# Design review: an antibody Fv against Helicobacter exodeoxyribonuclease VII small subunit

Target sequence: MNKNKKNDNIKSDSFEDHLMIVQQYIEKLGDENITLHQSMEFYKEGMQTLKKAQKMLEDAKIRCQELKAQFDEQVDKKEV

Starting Fv sequence: VH: QVQLQESGPGLVKPSETLSLTCTVSGFSISGYDHHWVRQAPGKGLEWLGVIDRGGDTEYNTPFTSRLTISVDTSKNQFSLKLSSVTAADTAVYYCARGYLKASPHWGQGTLVTVSS VL: EIVLTQSPDFQSVTPKEKVTITCRASQSVYIFLHWYQQKPDQSPKLLIKHGDSLVSGIPSRFSGSGSGTDFTLTINSLEAEDAATYYCQQTSKYPFTFGQGTKLEIK

A model of the two together, with the target as the first chain:
Amino acid sequence: MNKNKKNDNIKSDSFEDHLMIVQQYIEKLGDENITLHQSMEFYKEGMQTLKKAQKMLEDAKIRCQELKAQFDEQVDKKEV
Amino acid sequence: QVQLQESGPGLVKPSETLSLTCTVSGFSISGYDHHWVRQAPGKGLEWLGVIDRGGDTEYNTPFTSRLTISVDTSKNQFSLKLSSVTAADTAVYYCARGYLKASPHWGQGTLVTVSS
Amino acid sequence: EIVLTQSPDFQSVTPKEKVTITCRASQSVYIFLHWYQQKPDQSPKLLIKHGDSLVSGIPSRFSGSGSGTDFTLTINSLEAEDAATYYCQQTSKYPFTFGQGTKLEIK
């Protein structure tokens, strides 16, 4: 897997922001005064945001596996 | 680094179509919402519309019959066409990239004057 | 359509003073309220997102508070470079709307 790329400082903060936004859409869906069309729009927006957060978790899992491999190699080279 | 740059004619005749392009660099255009906002001289900001990351558009009410926003992912560009312009459409036009419903990145703006 | 009403429209302010600008929405916008700064002949610049989240790179003298309908932008210890027009924007419901703007000048 190709290591990155431009380091984007927004990624880790962005995950929590995505979850916060999803929670807001859940609250909007609970509003008794919304129309069916609004419900479909809010559901779409919430689900798209959630899918992005899930992708961020999958990328983080891959990155952790890469870092562990690098760390294990470093420790193997430097054992006393 | 994310950058947006508007381009297009600065002068448009009444009744014709105003056409602008926003070129985005630093990231792929697909995955973000893309907005157009304008500001008439001496006036406040007016949201025109968006093309979202799923390709759906929403337009401000006065523009629903005249405005088209589109995206060209191969050129990393999105565009605005506003038909049947009048002097009231004279403004600085901004493109902006939306993220989590805020707009952290804006183009520098381009003045479009509608005049004979 | 959600109307955002800012207060005041204009304020002339002495440096180092605290400035408070309010934005009232005609219906709940939840946290989908953002603040922008615009200097003459420049693009808007995002300061605060989601009601109270300071954008990276913005000086800490700027802060935001509120949710729902009542929002506040605060500038602690105003600096001369803060002379600008400030706009709130809601992105809770289409069409998205801006407040009318608040112009700050330095005395």

The target was the small subunit of exodeoxyribonuclease VII from Helicobacter. All structures and binding outcomes described here were computed, and none was measured in a laboratory. Residues are numbered sequentially along each chain, without an antibody numbering scheme.

The site lay on helical stretches of the target. In the starting model, heavy-chain Tyr99 and Leu100 rested against target His18, while heavy-chain Leu100 and light-chain Phe32 and His50 gathered around target Ile21. The light chain followed the same helix as far as target Lys28. On another stretch, heavy-chain Asp52 and Asp56 formed salt bridges with target Lys44, and heavy-chain Arg53 and Lys101 paired with target Glu45.

## CDR-H3 and CDR-L1 along the target helix

The first mutant carried heavy-chain Leu100→Tyr, replacing a CDR-H3 leucine that lay against target His18 and Ile21. Relative to the parent sequence, meaning the best design at that point, it was predicted to be a far poorer binder. No reliable bound arrangement emerged, so its contacts were unknown. The large, hydroxyl-bearing ring may have suited this spot less well than a compact nonpolar side chain.

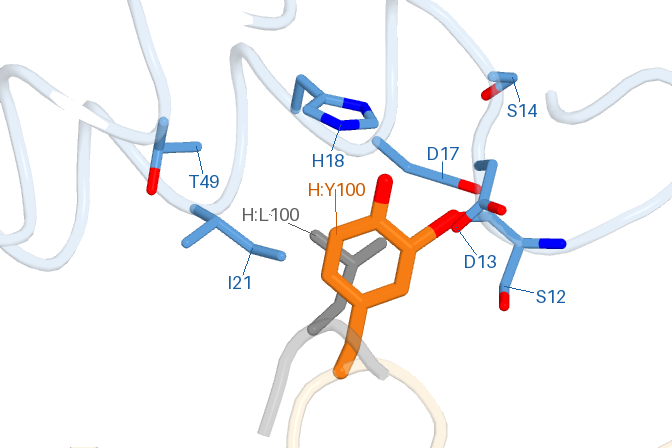
Heavy-chain Leu100→Tyr is shown with the old side chain in gray, the new one in orange, and target residues including Asp17, His18 and Ile21 in blue. Only one of the repeated predictions is pictured each time, with dashes for its possible hydrogen bonds; the text follows the consensus of the predictions, so the two can differ.

Light-chain Tyr30→Phe removed the hydroxyl from a CDR-L1 residue that rested on target Glu27 and Lys28. This mutant was expected to bind much less tightly than the parent sequence, and it could not be placed on the target with confidence. A polar group may have mattered beside these charged residues, although the starting contacts included no hydrogen bond from the tyrosine to explain so large a loss.

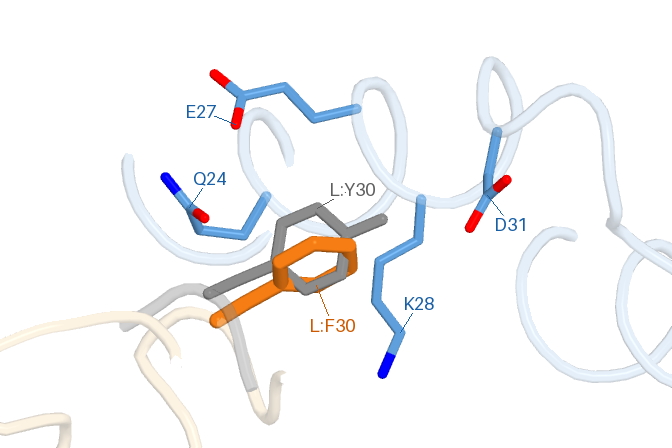
Light-chain Tyr30→Phe is shown with target Gln24, Glu27, Lys28 and Asp31.

Heavy-chain Leu100→Lys put a flexible, charged side chain where leucine had touched target His18 and Ile21. When evaluated, it was computed to bind far more weakly than the parent sequence. Its position on the target was uncertain. The cost of stripping water from a charge beside the target's isoleucine was one plausible cause, and the starting design remained the parent sequence.

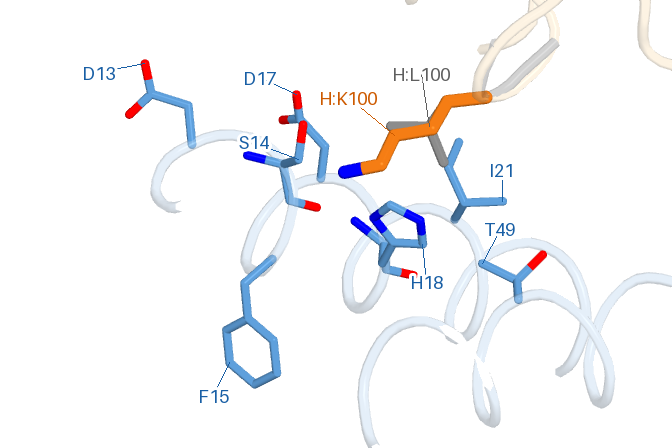
Heavy-chain Leu100→Lys is overlaid on the parent complex, with target Asp13, Asp17, His18 and Ile21.

## Positions within CDR-H3

Heavy-chain His105→Tyr changed a residue that had no consistent contact with the target. Compared with the parent sequence, it produced tighter predicted binding. The tyrosine only grazed target Ile10, in a loop near the N-terminus. That touch may have helped, as might better support for CDR-H3, but the contacts did not fully explain the gain. The substitution was carried forward.

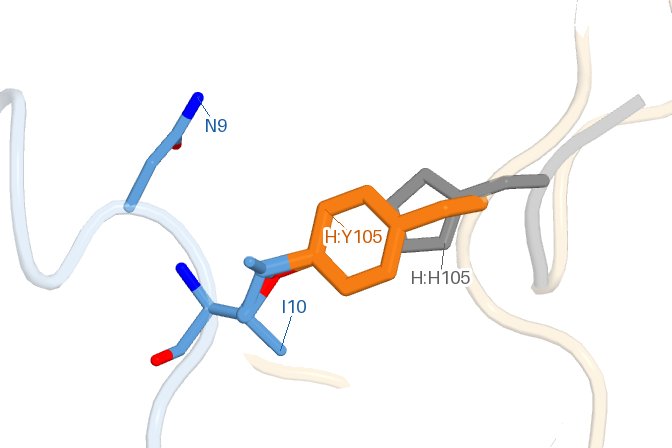
Heavy-chain His105→Tyr appears beside target Asn9 and Ile10.

Heavy-chain Lys101→Gly removed a side chain that lay against target Glu45 and formed a salt bridge with it. The prediction was that this probably made no real difference to affinity. Glycine made no lasting contact, while heavy-chain Leu100 picked up target Thr49 and light-chain His50 lost target Met20. The salt bridge may have been dispensable because heavy-chain Arg53 also paired with target Glu45. The parent sequence kept its lysine.

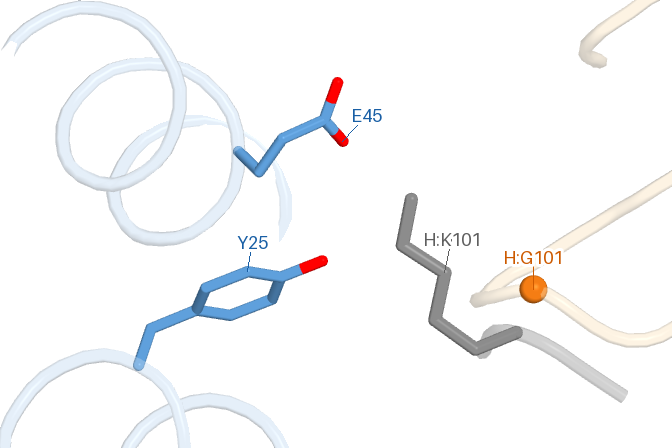
Heavy-chain Lys101→Gly is shown with target Tyr25 and Glu45.

Heavy-chain Leu100→Tyr was then tried in the Tyr105 background, where the leucine touched target Asp13 and Asp17 as well as His18 and Ile21. The model indicated severely impaired binding relative to the parent sequence. Again there was no dependable complex to inspect, which suggested that the change at heavy-chain position 105 had done nothing to accommodate a ring here.

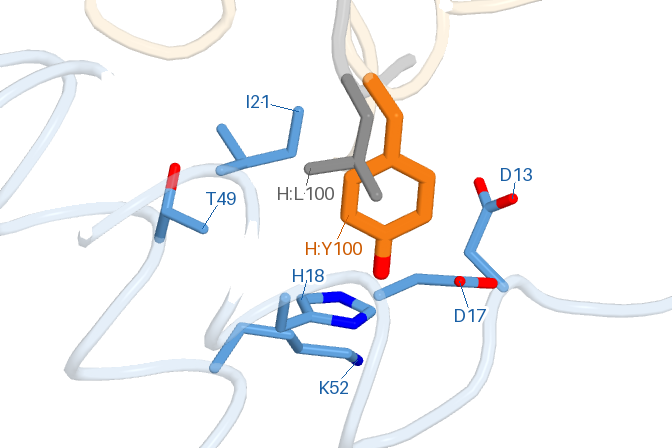
Heavy-chain Leu100→Tyr is overlaid on the parent complex, with target His18, Ile21, Thr49 and Lys52.

Heavy-chain Leu100→Gln offered the same target patch, from Asp13 to Ile21, a side chain nearer to leucine in size but ending in an amide. It made the Fv a much poorer predicted binder than the parent sequence. No binding geometry could be trusted. Since glutamine is neither bulky nor charged, the loss pointed to leucine's nonpolar, branched shape as the useful feature.

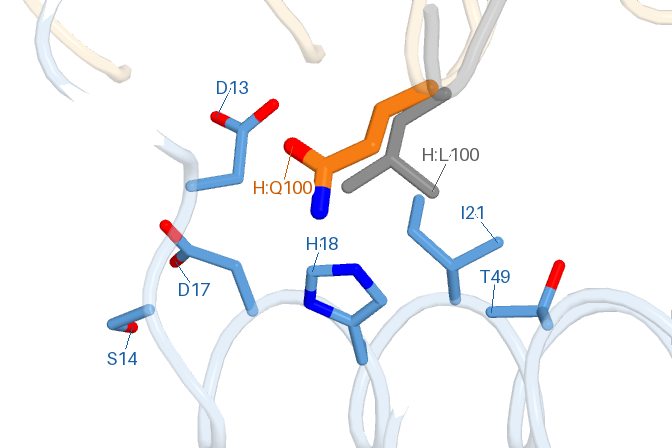
Heavy-chain Leu100→Gln is superimposed on the parent complex, with target Asp13, Asp17, His18 and Ile21.

## Around target Asp13 and Ile21

Light-chain Phe32→Leu replaced a CDR-L1 ring that spanned target Ile21, Gln24, Tyr25 and Lys28. The mutant was expected to hold the target far less tightly than the parent sequence did, and its placement remained unresolved. Leucine is also hydrophobic, so the likely shortfall was shape: it lacks the broad, flat face that had covered successive turns of the helix.

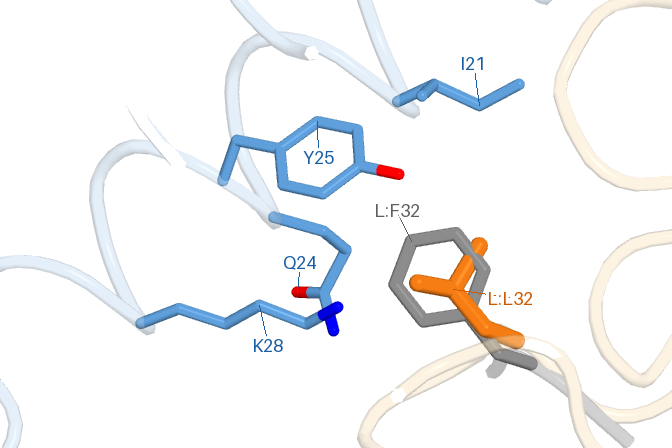
Light-chain Phe32→Leu is shown with target Ile21, Gln24, Tyr25 and Lys28.

Light-chain Lys49→Val altered a framework residue whose salt bridge went to target Asp13 in the parent sequence, having gone to Asp17 at the start. On evaluation, its computed binding was much weaker. The modelled complex was too uncertain to assign contacts. A short, neutral valine could not supply such a bridge, so a positive charge reaching this acidic patch probably mattered.

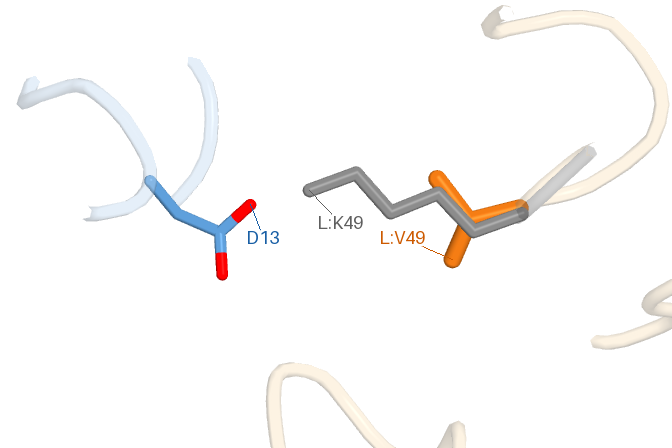
Light-chain Lys49→Val is overlaid on the parent complex beside target Asp13.

Heavy-chain Leu100→His introduced a small polar ring where leucine met target Asp13, Asp17, His18 and Ile21. Against the parent sequence, it gave far looser modelled binding, with no convincing bound structure. Tyrosine, lysine, glutamine and histidine all added polarity and changed the shape, and either could have spoiled the fit against target Ile21. Leucine stayed.

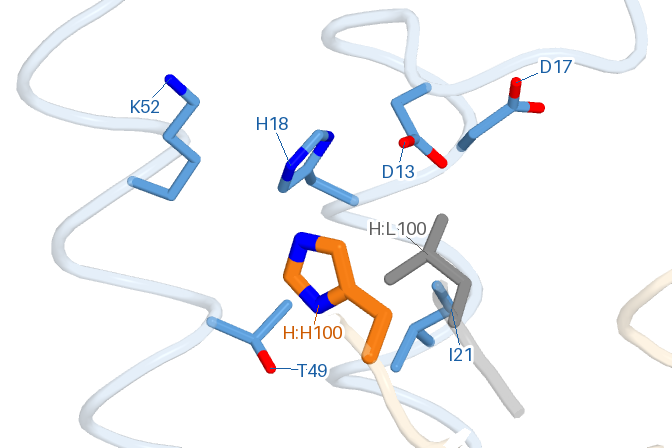
Heavy-chain Leu100→His appears among target residues including Asp13, Asp17, His18 and Ile21.

## CDR-L3 and CDR-L1

Light-chain Lys93→Trp replaced a CDR-L3 lysine that only brushed target Gln38. The computed result read as a large gain in affinity over the parent sequence. Tryptophan settled against target Ile34, Gln38 and Phe42, and heavy-chain Tyr99 gained a contact with target Asp13. The broad indole ring probably buried nonpolar surface that lysine had left uncovered. This mutant became the parent sequence.

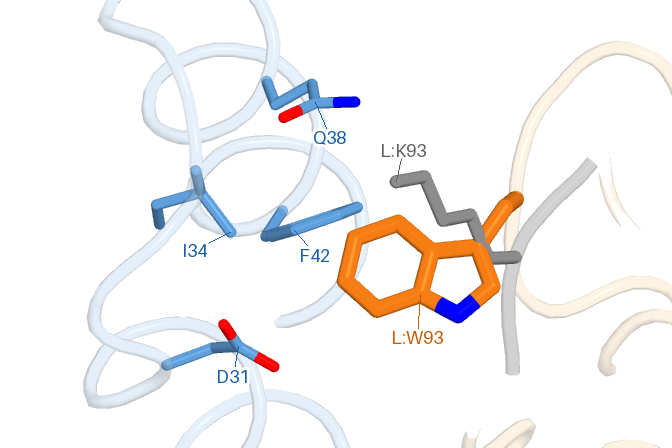
Light-chain Lys93→Trp is shown with target Asp31, Ile34, Gln38 and Phe42.

Light-chain Tyr30→Arg replaced a tyrosine that now hydrogen-bonded to target Asp31 while still resting on Glu27 and Lys28. The model reported greatly impaired binding compared with the parent sequence. The Fv sat differently on the target, with the arginine against target Lys11 and Asp17 and forming a salt bridge to the latter. A positive charge may have been unwelcome beside target Lys28 in the original arrangement. Tyrosine was retained.

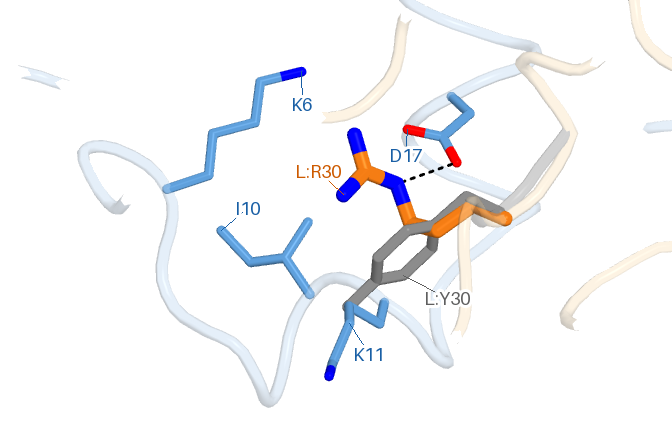
Light-chain Tyr30→Arg is shown as an overlay of parent on mutant, with target Lys6, Ile10, Lys11 and Asp17.

Light-chain Ser92→Thr added a methyl group to a CDR-L3 residue that hydrogen-bonded to target Lys28 through both backbone and side chain. Relative to the parent sequence, this made the Fv a poorer predicted binder. Threonine still touched Lys28 but made neither hydrogen bond, and heavy-chain Asp52 and Glu58 came near the like charge of target Glu41. The extra branch probably disturbed the hydrogen-bond geometry, and the substitution was dropped.

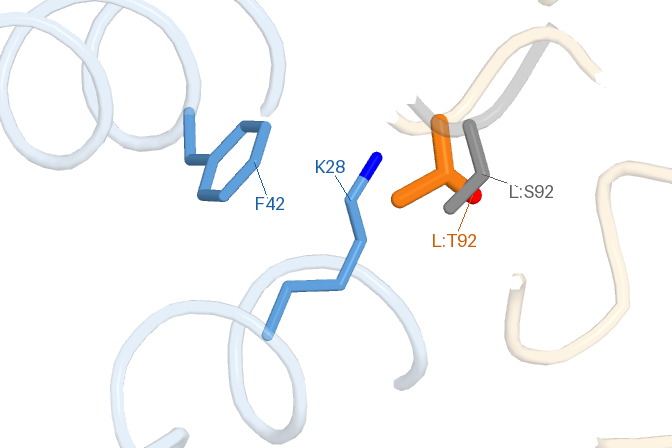
Light-chain Ser92→Thr appears with target Lys28 and Phe42.

## CDR-H1, CDR-L2 and CDR-L1

Heavy-chain Gly31→Asp added an acidic side chain at a CDR-H1 position with no regular target contact. This mutant was expected to bind more tightly than the parent sequence. The aspartate made no regular contact either. Elsewhere, heavy-chain Leu100 regained target Asp17 and heavy-chain Tyr105 settled onto target Ile10, while light-chain Trp93 lost target Ile34 and heavy-chain Asp52 approached the like-charged target Glu41. These mixed shifts did not clearly explain the gain, which may have come indirectly from loop shape or overall charge. The substitution joined the parent sequence.

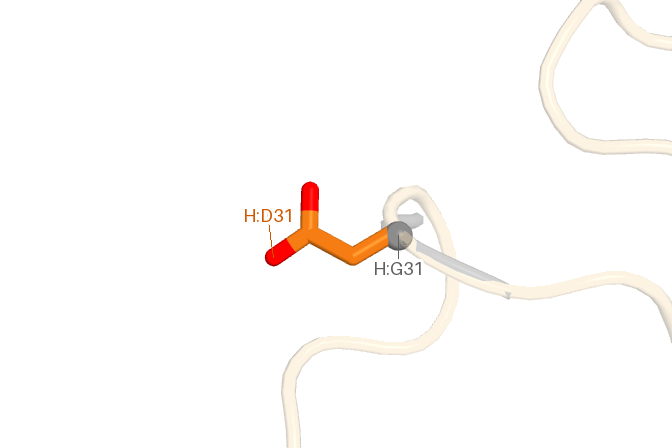
Heavy-chain Gly31→Asp is shown as an overlay of parent on mutant, with no target residue near enough to draw.

Light-chain His50→Val shortened a CDR-L2 residue that covered target Met20 and Ile21. When evaluated, the mutant was predicted to bind far more weakly than the parent sequence. Valine reached only Ile21, and heavy-chain Lys101 and Tyr105 lost their packing against target Glu45 and Ile10, respectively. Several contacts appeared, including a salt bridge from light-chain Lys49 to target Asp17, but they did not compensate. Valine was probably too short to fill the space the ring had occupied, and histidine stayed.

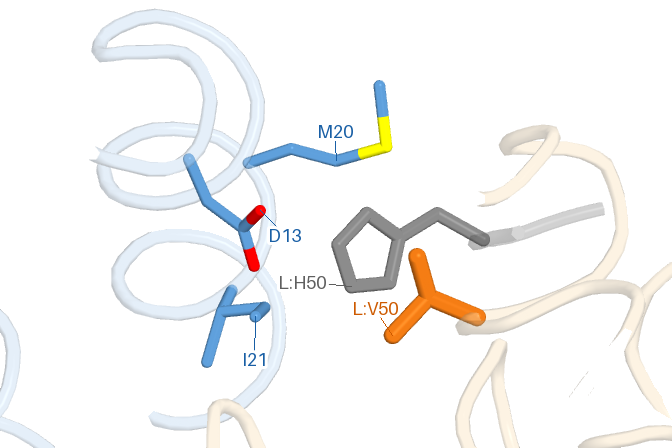
Light-chain His50→Val is shown with target Asp13, Met20 and Ile21.

Light-chain Tyr30→Gln exchanged the ring lying on target Glu27 and Lys28 for a neutral amide. Compared with the parent sequence, it produced roughly equivalent predicted binding. Glutamine hydrogen-bonded to target Gln24, including its backbone, and to Glu27 and Lys28, and it lay against Gln24 and Lys28. Meanwhile, light-chain Ser56 lost a hydrogen bond to the backbone of target Lys11, and heavy-chain Glu58 neared target Glu41. Taken with the phenylalanine and arginine mutants, this suggested that the position suited an uncharged side chain able to form hydrogen bonds. The substitution was not carried forward.

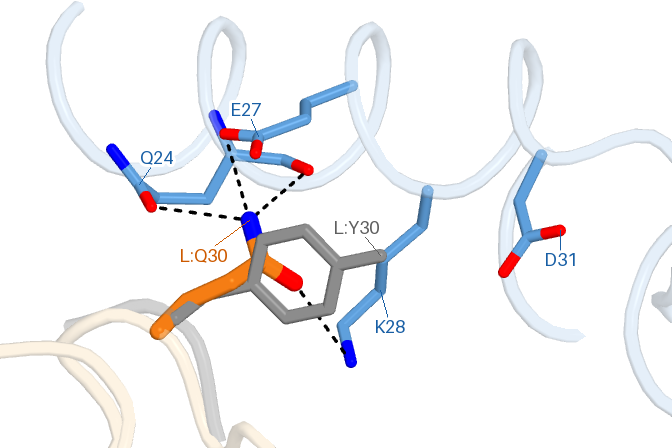
Light-chain Tyr30→Gln appears with target Gln24, Glu27, Lys28 and Asp31.

## The interface as a whole

The best design combined heavy-chain Gly31→Asp and His105→Tyr with light-chain Lys93→Trp. It was predicted to bind far better than the starting Fv, and its interface was modelled with confidence.

Final Fv sequence: VH: QVQLQESGPGLVKPSETLSLTCTVSGFSISDYDHHWVRQAPGKGLEWLGVIDRGGDTEYNTPFTSRLTISVDTSKNQFSLKLSSVTAADTAVYYCARGYLKASPYWGQGTLVTVSS VL: EIVLTQSPDFQSVTPKEKVTITCRASQSVYIFLHWYQQKPDQSPKLLIKHGDSLVSGIPSRFSGSGSGTDFTLTINSLEAEDAATYYCQQTSWYPFTFGQGTKLEIK

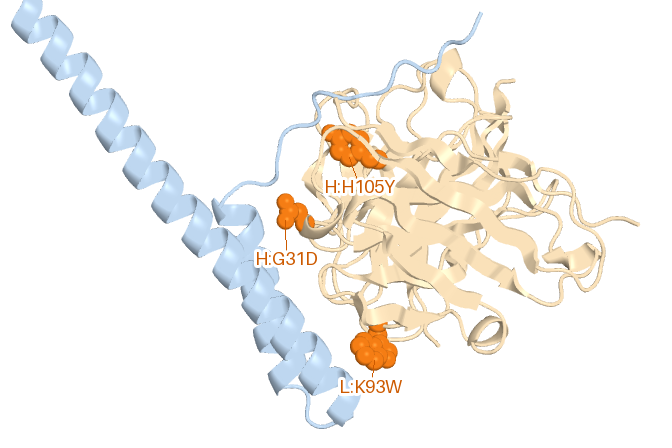
The final complex is shown with the target in pale blue, the Fv in pale orange, and side chains that differ from the start as orange spheres.

The predictions favored a closely fitted cluster around target Ile21: a branched nonpolar leucine at heavy-chain 100, and the rings of light-chain Phe32 and His50. They also favored a large aromatic residue at light-chain 93, where tryptophan finally lay against target His37, Gln38, Glu41 and Phe42. More moderate predicted gains came from heavy-chain Tyr105 beside target Ile10 and from heavy-chain Asp31, whose role remained unclear.

Among polar positions, the models preferred a long positive side chain at light-chain 49 for target Asp13, a small hydrogen-bonding serine at light-chain 92 for target Lys28, and a neutral polar tyrosine or glutamine at light-chain 30. Heavy-chain Lys101 appeared dispensable, while the CDR-H2 salt bridges to target Lys44 and Glu45 were present in the final model but were never tested by substitution.

The changes to avoid, on these predictions, were polar or bulky replacements for heavy-chain Leu100, smaller aliphatic residues at light-chain 32, 49 or 50, threonine at light-chain 92, and phenylalanine or arginine at light-chain 30.